# Fitting a minibinder to a PilZ domain surface

A binder at this site has to cover exposed hydrophobic side chains while satisfying the charges and backbone groups around them, which would otherwise interact with water. The target is a PilZ domain-containing protein from unclassified Candidatus Omnitrophota, and the 66-residue minibinder meets it with a helix and a sheet. None of these binders has been made or tested; all structures and binding effects are predictions.

Target: MIERRKNIRAKKNIPLKLADTAFDIITETVDISSSGVYCRVTRNLVPMSKIEVVLLIPGKDASSPTRKIRCKGVVVRTEPAIIKYADKAHYNIAIFFTDISKKDQKIAEDYVASGNLDPAEIQISQ

Starting binder: QDDDVIKISLTKNFGEATLTLDITIKNGKLSNEYAEEGPPPSKETRSKAVDEFFDVIEEVQQKLQQ

Each design makes three replacements in the baseline, the best binder so far. Residues belong to the binder unless labelled as the target's.

## The helix and the neighboring sheet

Q: V50 rests on target K17, D24 and I26, I57 on target P15, I26 and L56, and Q65 hydrogen-bonds to target G59, S64 and T66. What do V50M, I57L and Q65S do to predicted binding?

A: They weaken it greatly, and the baseline stays. M50 trades target K17 for target I25, L57 keeps only target P15, and S65 loses the hydrogen bonds. Serine may be too short or methionine too bulky, but their effects cannot be separated.

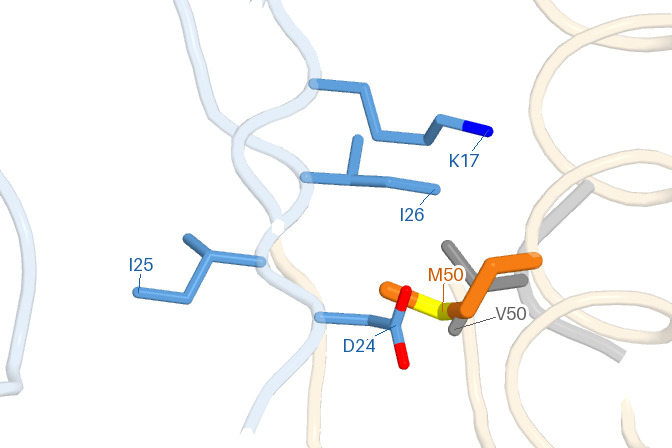
V50M beside target K17, D24, I25 and I26, with the old side chain gray, the new one orange and target residues blue. These views use one predicted model apiece and draw its polar contacts as dashes; a bond that most other predictions lack is treated as absent in the text.

Q: In the sheet, L21 grazes target I26, N32 hydrogen-bonds to the target T27 backbone, and Y34 covers target I25 and I26. Are L21K, N32E and Y34I harmful or helpful?

A: Very harmful, the prediction suggests. The binder cannot be placed reliably, so its new contacts are unknown. Putting charges beside a hydrophobic patch while removing an aromatic ring is a plausible cause.

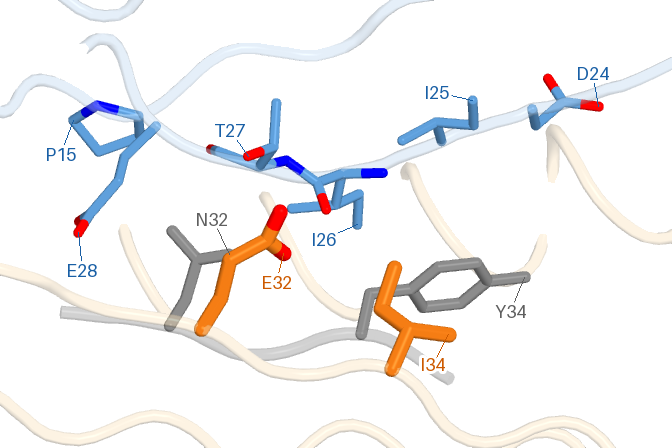
N32E and Y34I, laid onto the baseline's pose, near target I25, I26, T27 and E28.

Q: N32 bonds to target T27, E36 skims target D24 and K88, and the helix's F54 nestles among target P15, L16, K17, I26, V54 and L56. Is binding predicted to be better with N32Q, E36Y and F54W?

A: No, far worse. Q32 and W54 keep the same partners, and Y36 hardly reaches the target. Nearby, V50 loses target K17 and I57 loses target L56, hinting that the larger ring displaces its neighbors.

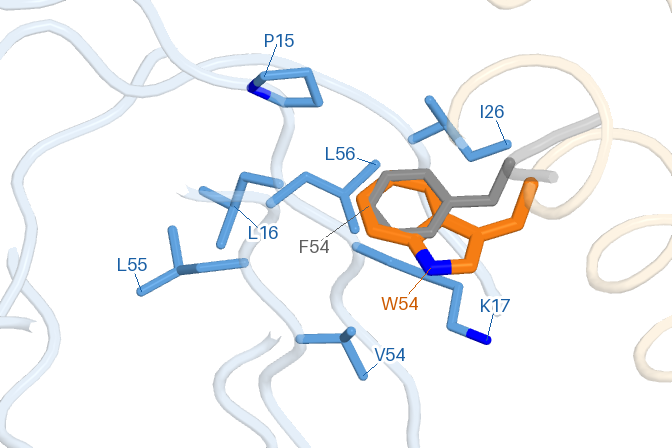
F54W among target P15, L16, K17, I26, V54 and L56.

Q: On the helix, K43 contacts target D20, T21 and D24, S47 hydrogen-bonds to target D24, and I57 touches target P15, I26 and L56. What do K43E, S47R and I57L do to modelled binding?

A: They strengthen it, and this design becomes the baseline. R47 takes over K43's salt bridge to target D24 and hydrogen bond to the target D20 backbone. E43 keeps target T21, L57 keeps target P15, and L21 settles onto target I26. Arginine at 47 may serve this acidic patch better, though the gain belongs to the set.

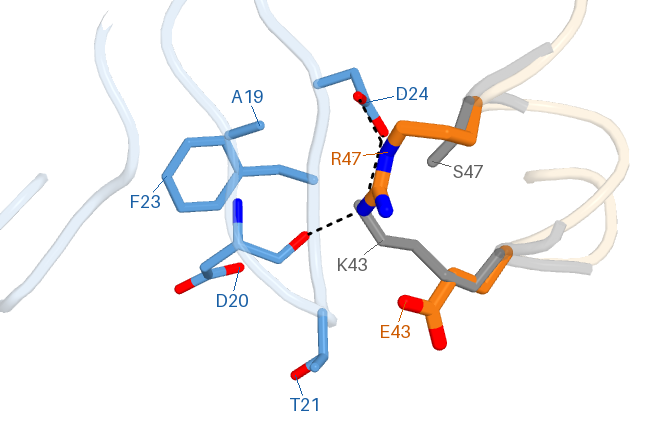
K43E and S47R beside target D20, T21 and D24.

Q: N32 bonds to target T27, F53 grazes target I26, and Q61 touches target P15 while hydrogen-bonding to target L56 and T66. Are N32F, F53M and Q61M harmful or helpful?

A: Neither, apparently: predicted binding holds steady, and the baseline stays. F32 spreads over target P15, I26, T27 and E28, M61 lies against target P15, L56, P58 and T66, and M53 remains marginal. Extra packing may offset the lost hydrogen bonds.

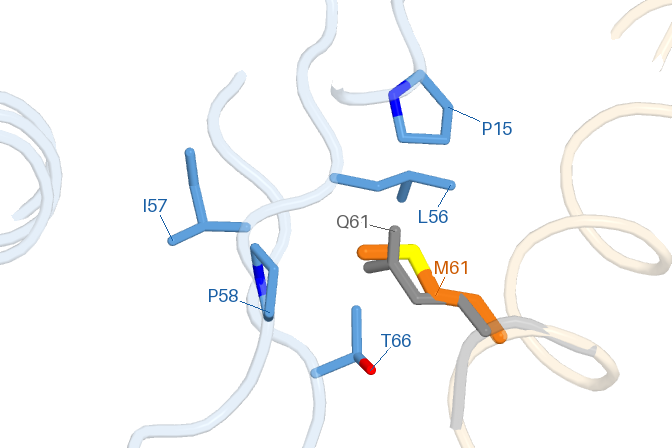
Q61M near target P15, L56, P58 and T66.

## The rim and the hydrophobic center

Q: K7 has no lasting target contact, E36 makes a backbone hydrogen bond to target K88, and F53 grazes target I26. Is binding expected to be better with K7R, E36Q and F53M?

A: Yes, better, and all three join the baseline. R7 still has no steady partner, Q36 only brushes target K88, and M53 only brushes target I26. Elsewhere, R46 gains packing against target A22. These small shifts do not clearly explain the improvement.

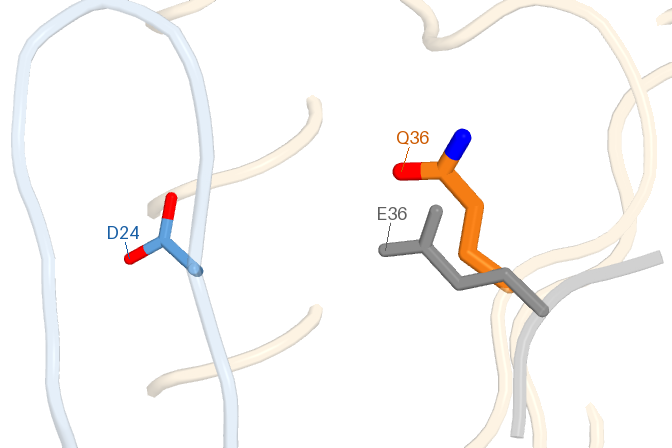
E36Q near target D24.

Q: L21 rests on target I26, K29 hydrogen-bonds to target N13, and the helix's E58 touches target L56 and pairs with target K68. What do L21Y, K29R and E58R do to predicted binding?

A: They weaken it sharply. Y21 keeps its partner and R29 adds a salt bridge to target E28, but R58 loses the bridge to target K68 and meets target T66. N32 also releases target T27, and Y34 releases target I25. Charge reversal at 58 and crowding at 21 could both contribute.

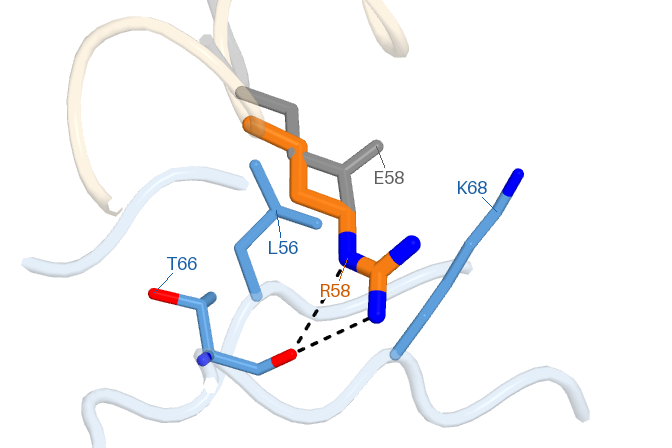
E58R beside target L56, T66 and K68.

Q: Y34 covers target I25 and I26, R47 holds target D20 and D24, and F54 occupies the patch around target I26 and L56. Are Y34R, R47N and F54L harmful or helpful?

A: Severely harmful, as modelled. No dependable arrangement of the complex emerges. Giving up two aromatic side chains and a salt bridge together probably removes too much support.

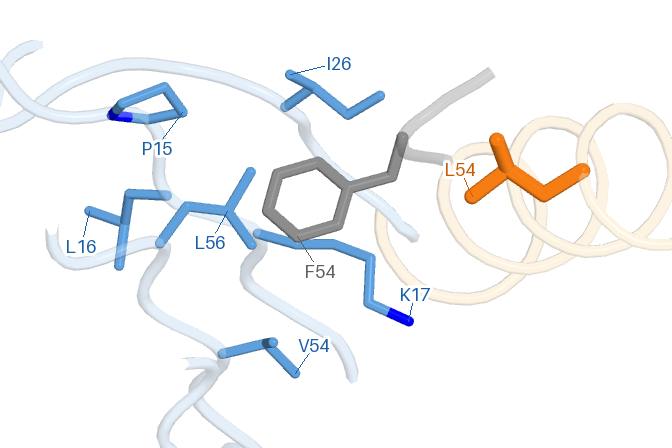
F54L, laid onto the baseline's pose, among target P15, K17, I26, V54 and L56.

Q: L21 and F54 both touch target I26, with F54 spanning the surrounding patch, while Q62 touches target P65 and hydrogen-bonds to target T66. Does the modelled binder bind better with L21F, F54W and Q62V?

A: No, worse. F21 and W54 retain their partners, but V62 cannot make the side-chain hydrogen bonds, and Q65 loses its bond to target S64. The cost may come from a looser hold on that loop, extra bulk in the center, or both.

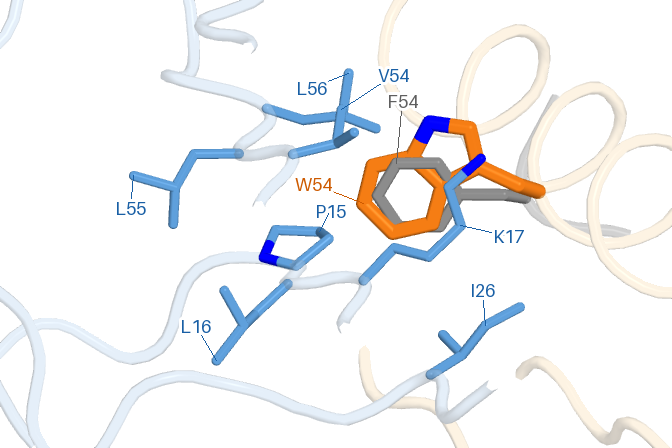
F54W against target P15, L16, K17, I26, V54 and L56.

Q: S31 skims target E28, Y34 covers target I25 and I26, and F54 sits in the hydrophobic center. What do S31K, Y34F and F54A do to computed binding?

A: They weaken it greatly, leaving the binder's position uncertain. Alanine is the likeliest culprit, since a methyl group cannot fill the space of a ring, but it is not tried alone.

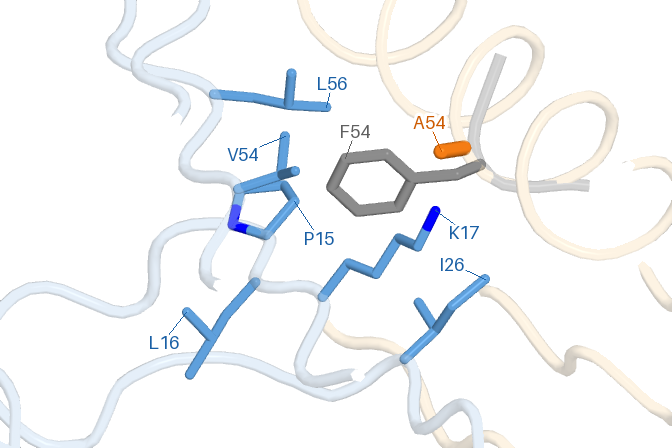
F54A among target P15, L16, K17, I26, V54 and L56.

## The acidic patch and the strand edge

Q: L30 grazes target P15 and E28. R46 hydrogen-bonds to the backbone of target D20, T21 and A22, and both R46 and R47 form salt bridges with target D24. Are L30N, R46Y and R47H harmful or helpful?

A: Very harmful, by prediction. N30 stays peripheral, Y46 lies on target F23 and D24, and H47 bonds to target D20 and D24. Both salt bridges and R46's original hydrogen bonds disappear, suggesting that these rings cannot match arginine's charge and reach.

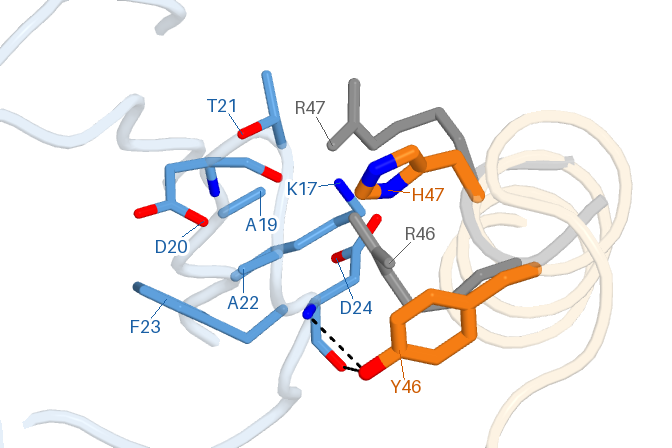
R46Y and R47H beside target D20, T21, A22, F23 and D24.

Q: N32 bonds to target T27, V50 rests on target K17, D24 and I26, and Q62 bonds to target T66. Is binding predicted to improve with N32F, V50I and Q62E?

A: No, it is far worse. F32 packs broadly and I50 keeps valine's partners, but E62 loses its hydrogen bonds and Q65 lets go of target S64. Because N32F also appears in an earlier neutral design, suspicion falls more on Q62E or the added bulk at 50.

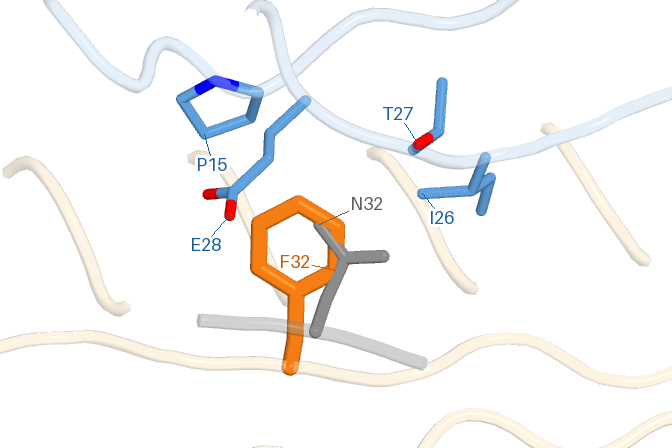
N32F beside target P15, I26, T27 and E28.

Q: E16, in a loop, has no steady target contact, while on the sheet K29 bonds to target N13 and E37 forms a salt bridge with target K88. What do E16G, K29R and E37T do to predicted binding?

A: Nothing notable, and the baseline stays. None of the new residues holds a lasting contact with the target. The lost interactions probably add little, as is common for polar pairs exposed to water.

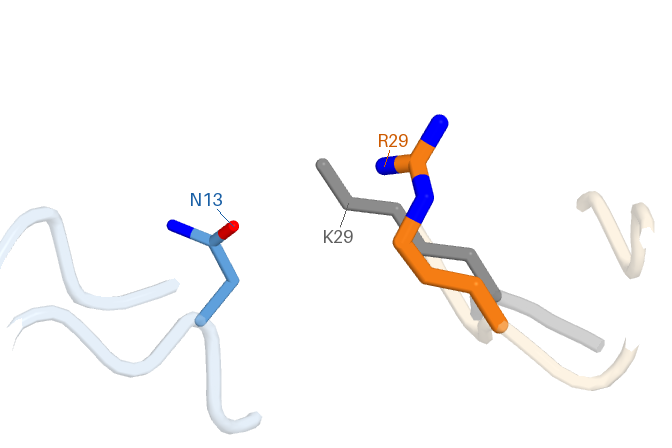
K29R near target N13.

Q: Y34 covers target I25 and I26, R46 grips the target from D20 to D24, and Q62 bonds to target T66. Are Y34V, R46K and Q62N harmful or helpful?

A: Strongly harmful, as computed. V34 keeps only target I26 and K46 scarcely reaches target D24, while N62 preserves the bonds to target T66. Positive charge alone seems insufficient at 46, perhaps because lysine lacks arginine's broad, flat array of hydrogen-bond donors. Reduced packing at 34 may add to the loss.

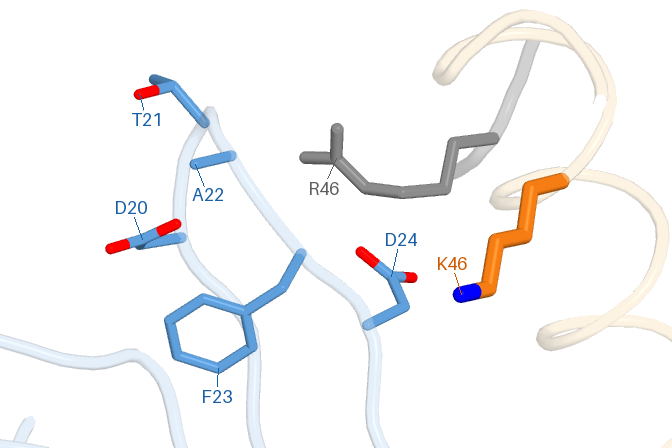
R46K beside target D20, T21, A22, F23 and D24.

## The helix face and its flanks

Q: The binder's N13 has no steady target contact, N32 bonds to target T27, and Q61 bonds to target L56 and T66. Is binding expected to be better with N13K, N32H and Q61M?

A: No, about the same, so these are not carried forward. K13 finds no partner, H32 keeps the backbone bond and adds contact with target E28, and M61 again lies on target P15, L56, P58 and T66. A long nonpolar side chain appears able to stand in for glutamine here.

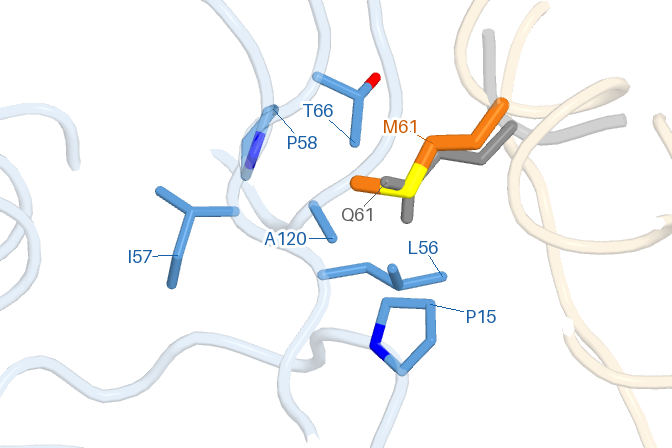
Q61M among target P15, L56, P58 and T66.

Q: F54 spans the patch that includes target P15 and L16, Q61 bonds to target L56 and T66, and Q65 bonds to the backbone of target G59 and S64. What do F54L, Q61V and Q65R do to modelled binding?

A: They weaken it. L54 keeps much of the patch but loses target P15 and L16. V61 packs without hydrogen bonds, and R65 merely skims the target loop. Thinner coverage and lost polar contacts probably share the blame.

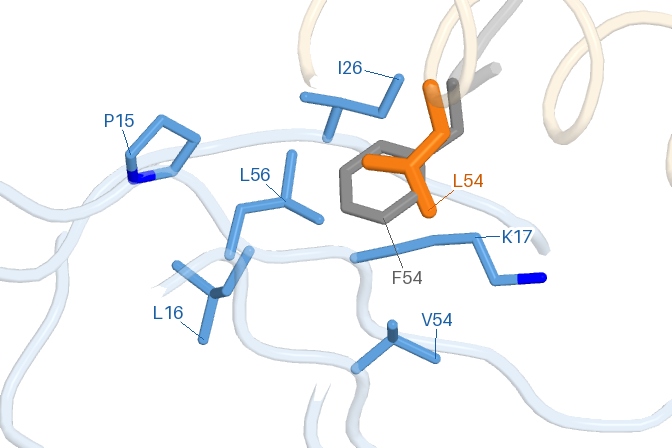
F54L among target P15, L16, K17, I26, V54 and L56.

Q: S31 grazes target E28, R46 grips the target from D20 to D24, and L57 rests on target P15. Are S31Y, R46V and L57Y harmful or helpful?

A: Very harmful, the prediction indicates. Y31 stays marginal and Y57 adds target I26, but V46 loses arginine's whole network, and E43 leaves target T21. This fits the other designs that remove R46, although crowding by tyrosine cannot be excluded.

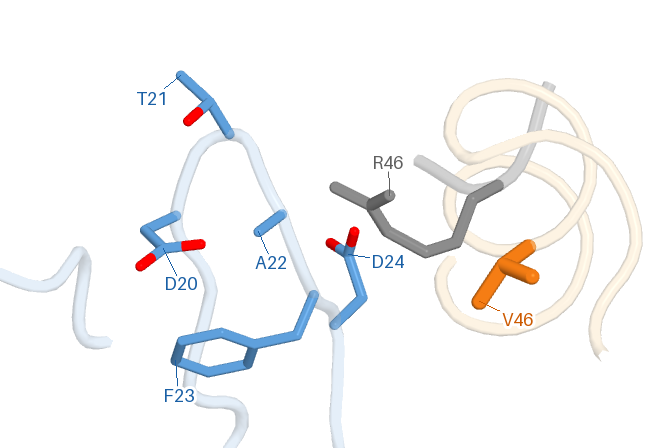
R46V beside target D20, T21, A22, F23 and D24.

Q: N32 bonds to target T27, E43 touches target T21, and L57 touches target P15. Does the modelled binder bind better with N32D, E43D and L57I?

A: No, far worse. D32 loses the backbone bond and sits near the like charge of target E28. D43 hardly reaches target T21, and R46 loses its bond to target D20, although I57 regains target I26 and L56. Repulsion at 32 is a plausible cause, consistent with the design containing N32E.

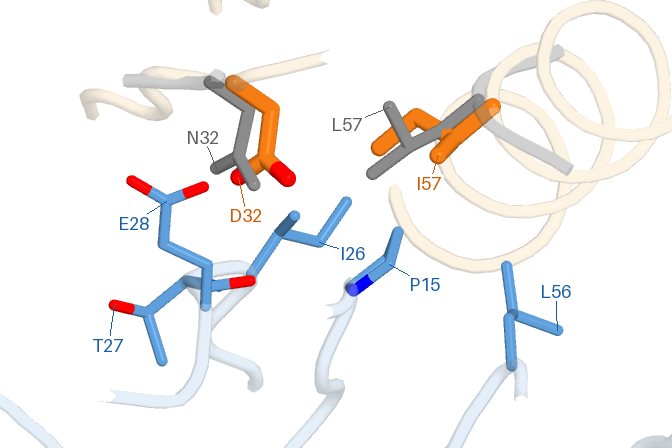
N32D and L57I near target P15, I26, T27, E28 and L56.

## The whole interface

The best design overall combines K43E, S47R and I57L with K7R, E36Q and F53M. It is predicted to bind better than the starting binder, and its interface is modelled with confidence.

Best design: QDDDVIRISLTKNFGEATLTLDITIKNGKLSNEYAQEGPPPSEETRRKAVDEMFDVLEEVQQKLQQ

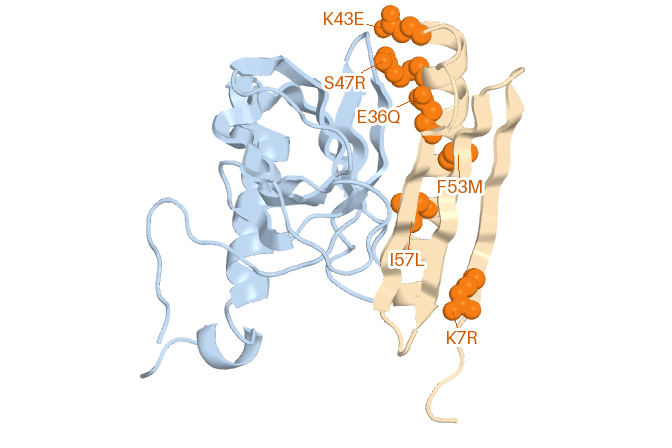
The whole complex, with the target pale blue, the binder pale orange and side chains that differ from the start as orange spheres.

Because replacements always come in groups, the preferences at single positions are inferences. In the center, the predictions favor phenylalanine at 54 against target P15, I26, V54 and L56, supported by leucine at 21, tyrosine at 34 and a compact valine at 50. At one end of the helix they favor arginines at 46 and 47, which pair with target D24 and bond to the nearby backbone. Toward the other end they favor glutamate at 58 facing target K68, and glutamines at 62 and 65 bonding to the target loop.

Position 61 appears to accept glutamine or methionine, position 32 accepts asparagine, histidine or possibly phenylalanine, and the rim contacts at 29 and 37 seem dispensable. The predictions argue against shrinking or enlarging F54, replacing R46 even with lysine, reversing the charge at 58, giving up the loop hydrogen bonds at 62 and 65, or placing an acid at 32 beside target E28.